The target was a STAS/SEC14 domain-containing protein from Cytophagales.

Target sequence: MEDTIVLYEDTHLKSTFFTTKKYILNYWTGSGFLTDELFKEGMTGVAKAALEHDAKGILVNTLKFDLPISPELQQWYNENIVPMHLAAGITRMAFLLTDDFYAQLSIEQTMAEQQAKAQVTQYFNDYAKAEQWLMAPDSGLL

Starting minibinder sequence: SLNLSAVYKQPGMTPRQVLELMKGILEEIIAELEAKEQTEHTKAALARPRENRDEVVEHLAQL

Co-folded model of the target and the binder:
């Protein structure tokens, strides 16, 4: 039994905060037709709720996520959601991807490893590895 | 406390711009919670935003 708080829930998104593990799981259900407006509503609801809690990271389950992210929607997210995450103390984003997508992104990440900087976003094809990374201490980053 | 390394990695924004947005967000939710009837719940809900707002203000002063 794990201590959890449901931060936001609609047909398309369930967001659960694992209070001991200190991360939020955003689970995109793949149910119905997800629109830009519903995406914005869900992201705003999660981020606003997170301001009252002490999550350190977010695990995004994208396996059923099917909304194309336009440049305009990405800009909206960067301007409206990311600052709320930062204000809540959220510093790590783990994305759970399909095996095919993960393999392509892992090749690209290896090519970029030369810069020493704090990791903020990481991609996974394995839930347990994503969870382990989100729970790792900041001083344990490689 | 806040880990601010991500502040420096936000494309298209300076660290000051990001911290000012964070400050505004925190001040808004603090004001919303303070305007409500003060219960044990609202008092508990204020603790994290206030702590984070104070830390953001401290970092802004260091820029």
């Amino acid at each position: 039994m794990e201590d959890t708080i449901v931060l936001y829930e609609d047909t398309h998104l369930k967001s659960t905060f694992f209070t001991t593990k200190k991360y939020i799981l955003n689970y995109w259900t793949g149910s119905g037709f997800l629109t830009d407006e519903l995406f914005k509503e869900g992201m705003t609801g999660v981020a606003k709720a997170a301001l009252e809690h002490d999550a350190k990271g977010i695990l995004v389950n994208t396996l059923k996520f099917d909304l194309p992210i336009s440049p305009e929607l990405q800009q909206w997210y960067n301007e409206n959601i990311v600052p709320m995450h930062l204000a809540a103390g959220i510093t790590r984003m783990a994305f759970l991807l399909t095996d095919d997508f993960y393999a392509q992104l892992s090749i690209e990440q290896t090519m970029a490893e030369q810069q020493a900087k704090a990791q903020v976003t990481q991609y996974f094809n394995d839930y347990a590895k994503a969870e382990q990374w989100l729970m790792a201490p900041d001083s344990g980053l490689l | 406390s806040l880990n601010l390394s991500a502040v420096y990695k936000q494309p298209g924004m300076t660290p000051r711009q990001v911290l000012e947005l964070m400050k505004g967000i925190l001040e808004e939710i603090i004001a919303e919670l303070e305007a409500k009837e003060q219960t044990e719940h609202t008092k508990a809900a204020l603790a994290r935003p206030r702590e984070n707002r104070d830390e953001v203000v401290e970092h802004l002063a260091q820029l």

All structures and binding outcomes here were predicted in silico by a model, not measured.

The first design carried V7A, in the binder's first helix, and was predicted to be tolerated, finishing about level with the starting sequence. Neither valine nor alanine kept up a contact with the target. A hydrogen bond from binder N3 to target D138 disappeared at no evident cost, suggesting that it contributed little. The starting sequence remained the parent.

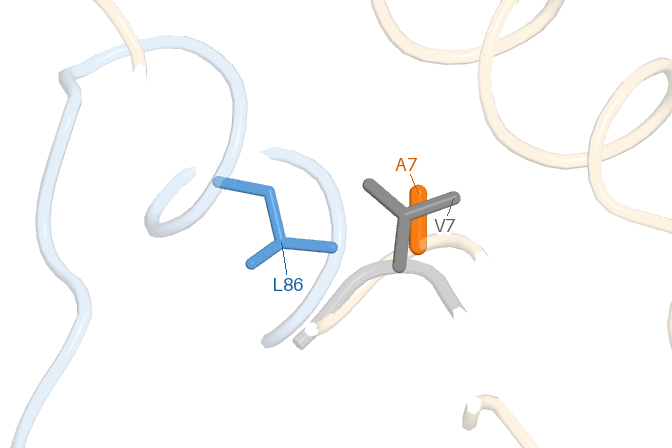
V7A near target L86, with the old side chain in gray, the new one in orange and target residues in blue. Only one of the repeated predictions is pictured each time, with dashes for its possible hydrogen bonds; the discussion ignores those that don't recur across predictions.

K9I, also in the first helix, came out far behind the parent sequence in the prediction. The lysine had only grazed target K117, A118 and V120, yet with isoleucine the model could not place the binder reliably. Such light contacts did not explain so large a loss, and the mutation was dropped.

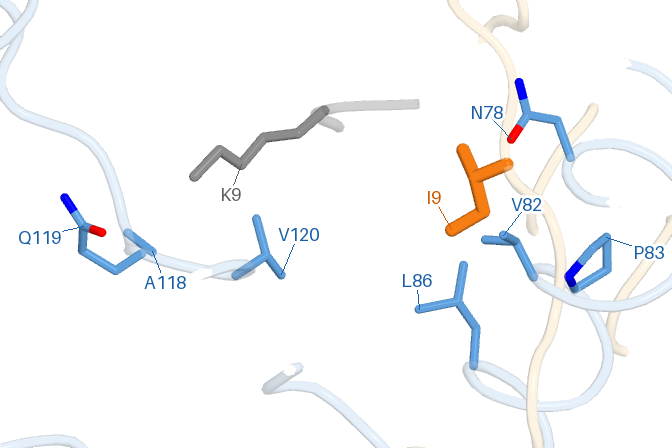
K9I overlaid on the parent pose, with target residues including L86, A118 and V120.

In the binder's second helix, M22H was predicted to impair binding severely. Methionine had rested against target L86 and A87, and without it no dependable binding mode emerged. A flexible, nonpolar side chain probably suited this hydrophobic patch better than a rigid, polar ring.

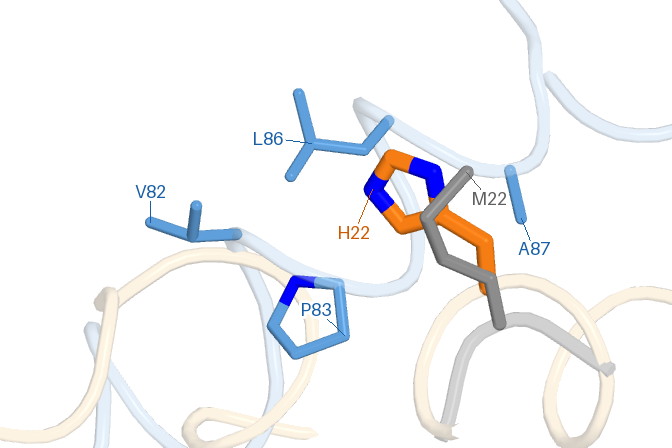
M22H overlaid on the parent pose, beside target V82, P83, L86 and A87.

E32S, farther along the second helix, was markedly inferior by the score. The glutamate had formed a salt bridge with target K48, whereas serine, short and uncharged, made no lasting contact. Since this was the only mutation, the result suggested that the charge pair was an important part of the interface.

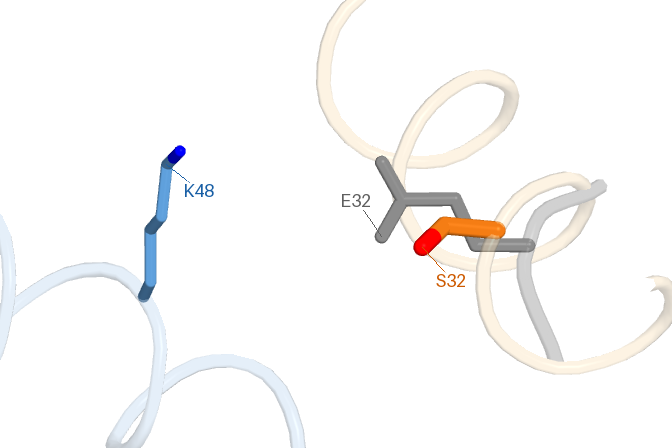
E32S and target K48.

The next design combined L2E, K9S, V18I and L26N, and fell well behind in the prediction. In the parent sequence, binder L26 had lain against target A87, while L2 skimmed target residues 86 to 89, V18 brushed L86, and K9 lightly met the loop around A118. The variant's position on the target was uncertain. Replacing two leucines with polar residues may have weakened the nonpolar contact, but no single mutation could be blamed.

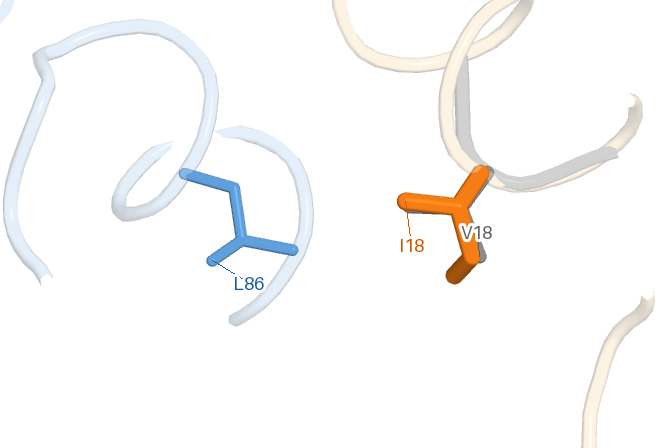
V18I overlaid on the parent pose, near target L86.

Together, V7Y, I29T, E32K and R48F were predicted to be very damaging. Binder Y7 stayed clear of the target, and T29 kept only a trace of isoleucine's contact with target L51. Both salt bridges vanished: binder K32 could not pair with target K48, and binder F48, in the third helix, still covered target E52, H53 and D54 but had no charge to offer D54. Binder L33 gained a contact with target E52 as A45 lost one, and the N3 hydrogen bond went too. The missing charge pairs were a plausible cause, though neither was isolated here.

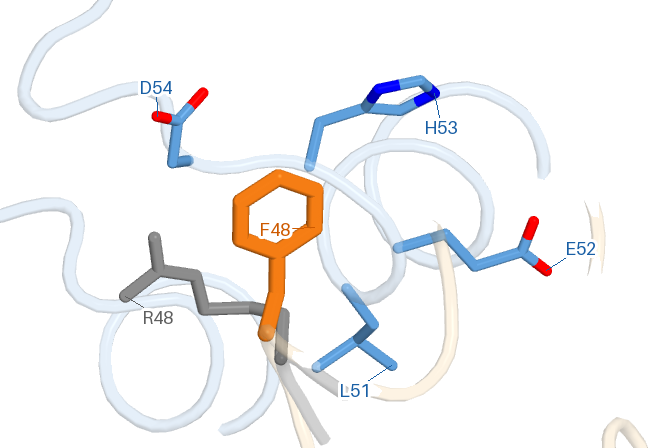
R48F beside target L51, E52, H53 and D54.

R48E on its own left the design far behind the parent sequence in the prediction. The binder's arginine had stretched across target E52, H53 and D54, pairing with the aspartate. Glutamate put a negative charge beside two acidic target residues, and repulsion may be why the model no longer settled on a binding mode.

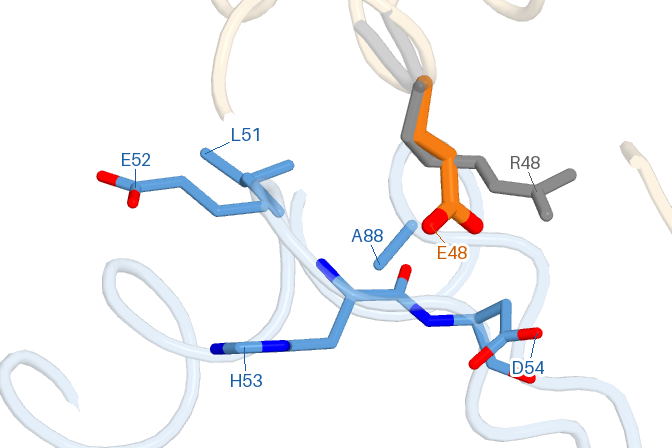
R48E overlaid on the parent pose, with target L51, E52, H53, D54 and A88.

M22Y was predicted to be strongly damaging. In place of methionine's contacts with target L86 and A87, there was no arrangement the model could support with confidence. Tyrosine offered ample nonpolar surface, so hydrophobicity alone seemed insufficient. Taken with M22H, this suggested a site that favored a slender, flexible chain over a ring.

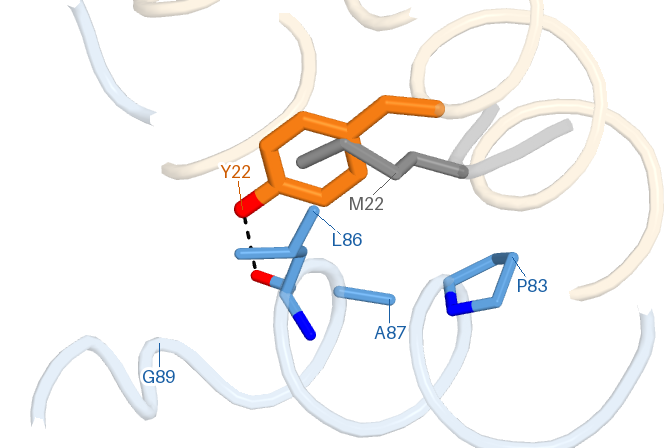
M22Y with target P83, L86, A87 and G89.

A design with V7A, I25S, R48K and N52D was far inferior by the score. Binder I25 had sat among target L51, P83 and M84, R48 had paired with target D54, and N52 had hydrogen-bonded to the backbone of target A87. The variant could not be docked convincingly. V7A had been tolerated alone, which cast suspicion on the others. Serine removed much hydrophobic surface, lysine kept the charge but lacked arginine's broad tip, and aspartate could not donate a hydrogen bond as asparagine can.

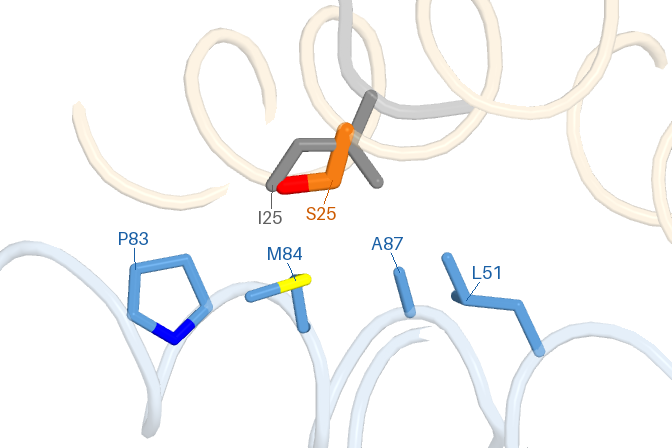
I25S among target L51, P83, M84 and A87.

The combination of S5G, L21E, M22Q and R48Y was predicted to impair binding greatly. Binder S5 had been free of the target and L21 had only brushed target P83, but M22 and R48 had both held substantial contacts. No reliable complex was obtained. Glutamine brought a polar end to the patch at target L86 and A87, and tyrosine removed the charge facing target D54. Either could have contributed, as could a helix loosened by glycine.

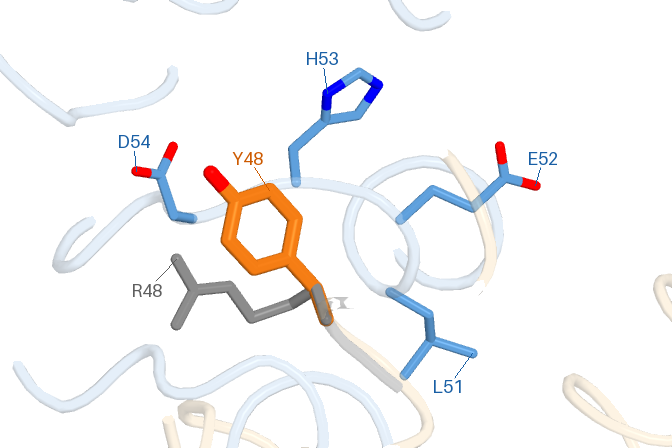
R48Y overlaid on the parent pose, beside target L51, E52, H53 and D54.

L2W, K9F, Q10W and L26Y introduced four aromatic residues, and the design came out far behind in the prediction. Of the binder residues replaced, only L26 had made a firm contact, with target A87. Q10, in the loop after the first helix, had just reached target V82 and L86, and L2 and K9 were similarly peripheral. The added bulk may have crowded the interface, but with the binder's placement unresolved, this stayed a guess.

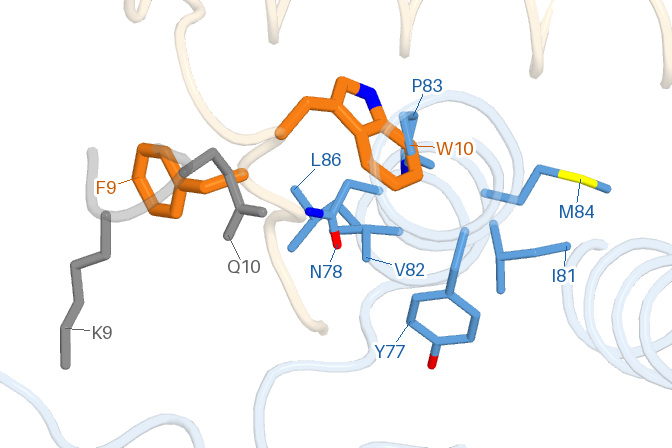
K9F and Q10W overlaid on the parent pose, with target residues including N78, V82, P83 and L86.

Q10Y was predicted to improve binding by a large margin. Where glutamine had made only glancing contacts with target V82 and L86, tyrosine settled against P83, L86 and A118 and hydrogen-bonded to the backbone of N78. Binder L33 also picked up a contact with target E52. The ring probably filled an underused nonpolar surface while its hydroxyl found a polar partner at the edge. This design became the parent sequence.

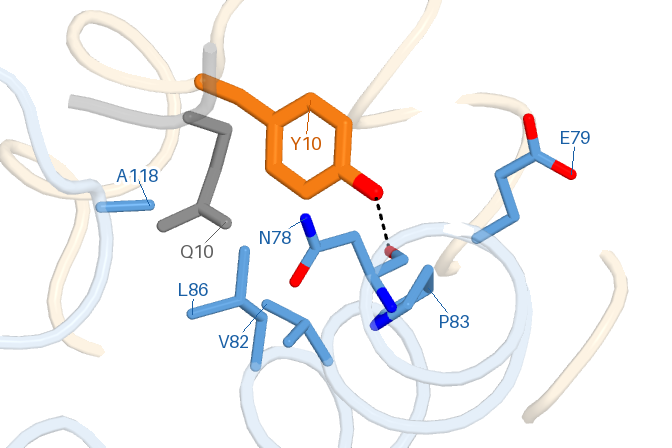
Q10Y with target N78, E79, V82, P83, L86 and A118.

Added to that parent, L21K, G24S, P49A and N52R came out clearly ahead in the prediction. Binder K21 kept the contact that leucine had been making with target P83 and added a hydrogen bond to the backbone of E79. Binder R52 traded asparagine's bond to target A87 for bonds to the backbones of H53 and A88, and also leaned on A88. Neither S24 nor A49 engaged the target, although proline had touched target E52. Both may have helped their helices, which glycine and proline tend to destabilize.

Elsewhere, binder K36 formed a salt bridge with target E52, H41 hydrogen-bonded to the same glutamate, and Y10 gained contact with target N78. Binder R48 stopped lying against target E52 and lost its salt bridge with D54, so that pair was evidently dispensable in this setting. The gain could not be assigned to one mutation, and all four were carried into the new parent sequence.

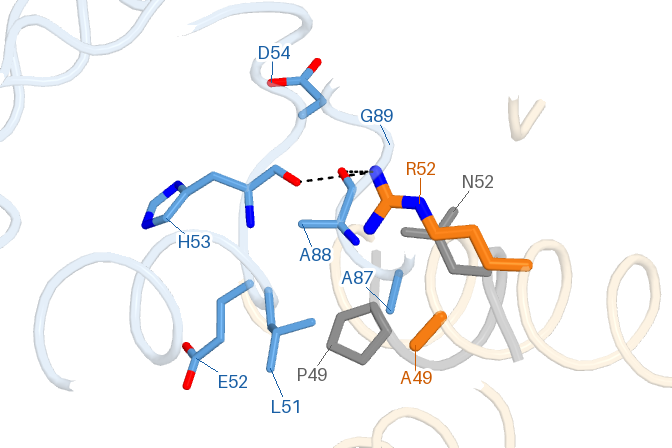
N52R and P49A with target residues including E52, H53, D54, A87 and A88.

L2P, K9F, K21F and R48S together were predicted to be highly damaging. In the parent sequence, binder K21 had bonded to the backbone of target E79, and R48 had bonded to that of target E52 while covering H53 and D54. Phenylalanine had no side-chain donor, and serine lacked the reach. Binder L2 and K9 had contributed only faint contacts. The model found no trustworthy placement for the variant, and the individual effects remained unknown.

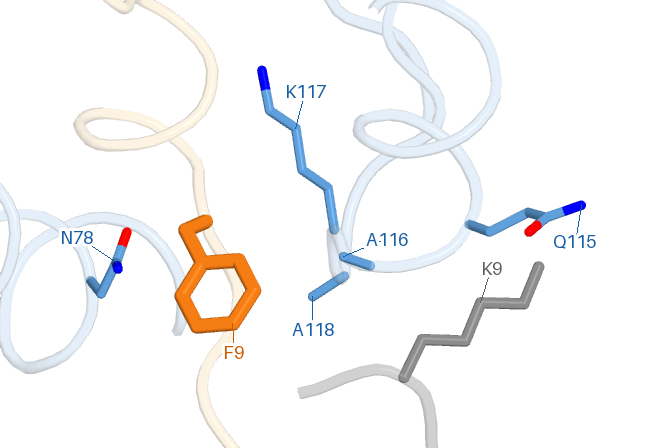
K9F overlaid on the parent pose, with target N78, Q115, A116, K117 and A118.

With L2Y, L26A, H41Y and R52Q, the design was much inferior by the score. The binder adopted a different pose, in which Y2 and A26 had no persistent contacts. Binder Y41 lay over target E52, H53 and D54 without histidine's hydrogen bond to E52. Binder Q52 merely grazed target P83, L86 and A87, having lost both of arginine's backbone bonds. Removing several anchors at once probably allowed the rearrangement.

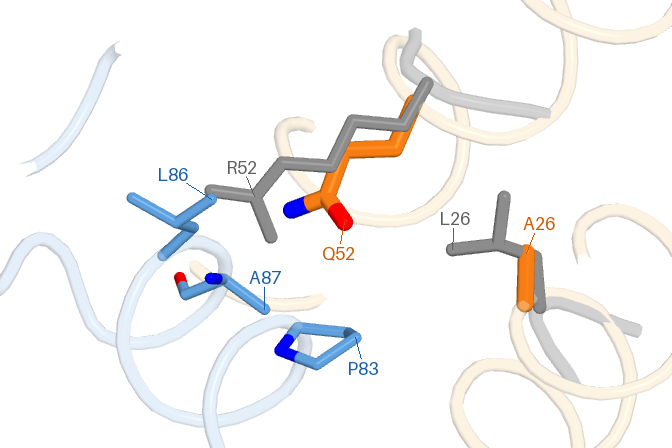
R52Q and L26A near target P83, L86 and A87, with the parent binder overlaid on the new pose.

Y10W came out behind the parent sequence in the prediction, by a clear but not drastic margin. Tyrosine had contacted target N78, V82, P83, L86 and A118, whereas tryptophan retained only V82 and lost the hydrogen bond to the N78 backbone. The site appeared to reward tyrosine's particular shape and hydroxyl more than aromatic size. Y10 was kept.

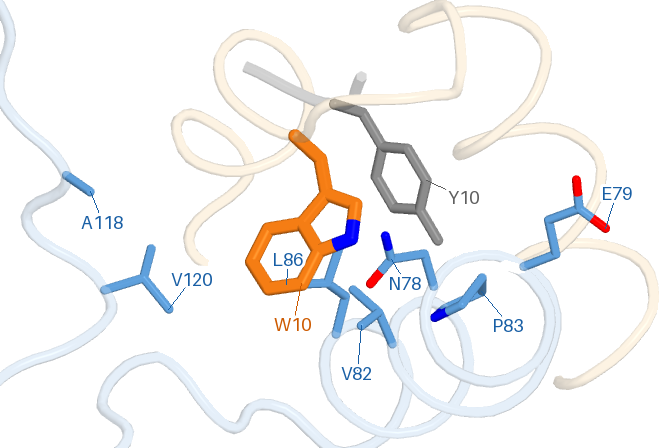
Y10W with target residues including N78, V82, P83, L86 and A118.

S5D was predicted to be tolerated, leaving the outcome about unchanged. Neither serine nor aspartate at this position in the binder's first helix held a contact with the target, which fitted the lack of effect. The parent sequence was retained.

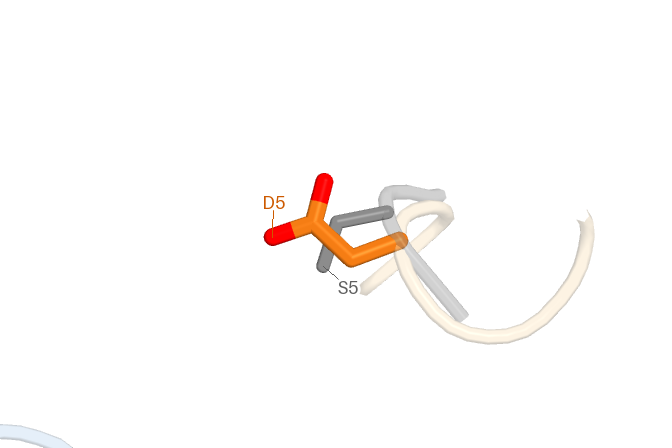
S5D, with no target residue close enough to be drawn.

A design combining S5L, K9F, I29A and E51Y was predicted to impair binding heavily. None of the four new binder residues engaged the target, and the light contacts of K9 with target A116, K117 and A118 and of I29 with target K48, L51 and E52 were gone. The pose shifted, bringing binder M22 against target P83 but breaking the hydrogen bonds from binder H41 to target E52 and from binder R52 to the target H53 backbone. Those losses may explain the drop, though the mutation responsible for the shift was unclear.

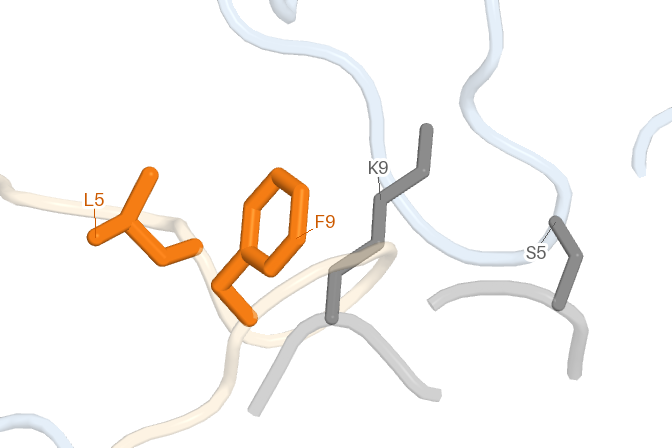
K9F and S5L, with the parent binder overlaid on the new pose and no target residue close enough to be drawn.

The best design overall carried Q10Y, L21K, G24S, P49A and N52R. It came out far ahead of the starting sequence in the prediction, with a confidently modelled interface.

Final minibinder sequence: SLNLSAVYKYPGMTPRQVLEKMKSILEEIIAELEAKEQTEHTKAALARARERRDEVVEHLAQL

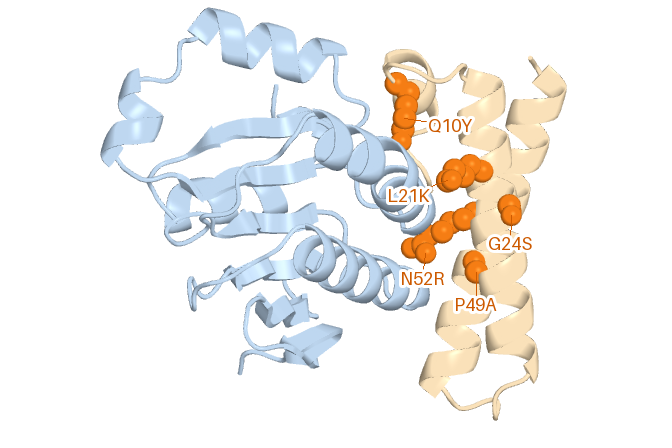
The final complex, with the target in pale blue, the binder in pale orange and side chains that differ from the start as orange spheres.

The predictions favored a binder that covered the target's nonpolar surface at L51, P83, M84, L86 and A87 with aliphatic side chains, supplied here by M22, I25 and L26. Methionine at binder position 22 was preferred to both rings tried alone. Tyrosine at position 10 gave the clearest gain from one mutation, reaching across target V82, P83, L86 and A118 and bonding to the N78 backbone, a role that tryptophan filled less well.

Around that core, the predictions favored an acidic residue at binder position 32 to meet target K48, and basic or hydrogen-bonding residues, K36 and H41, around target E52. Long, positively charged side chains at binder positions 21, 48 and 52 reached the target backbone at E79, E52, H53 and A88, although K21 and R52 were only ever gained as part of a group. Binder positions 5 and 7 each accepted a small substitution. The changes to avoid, by these predictions, were an acid at binder position 48, a ring at 22, loss of the charge at 32, and replacement of K9, since every design that altered this lysine fared far worse despite its slight contact with the target.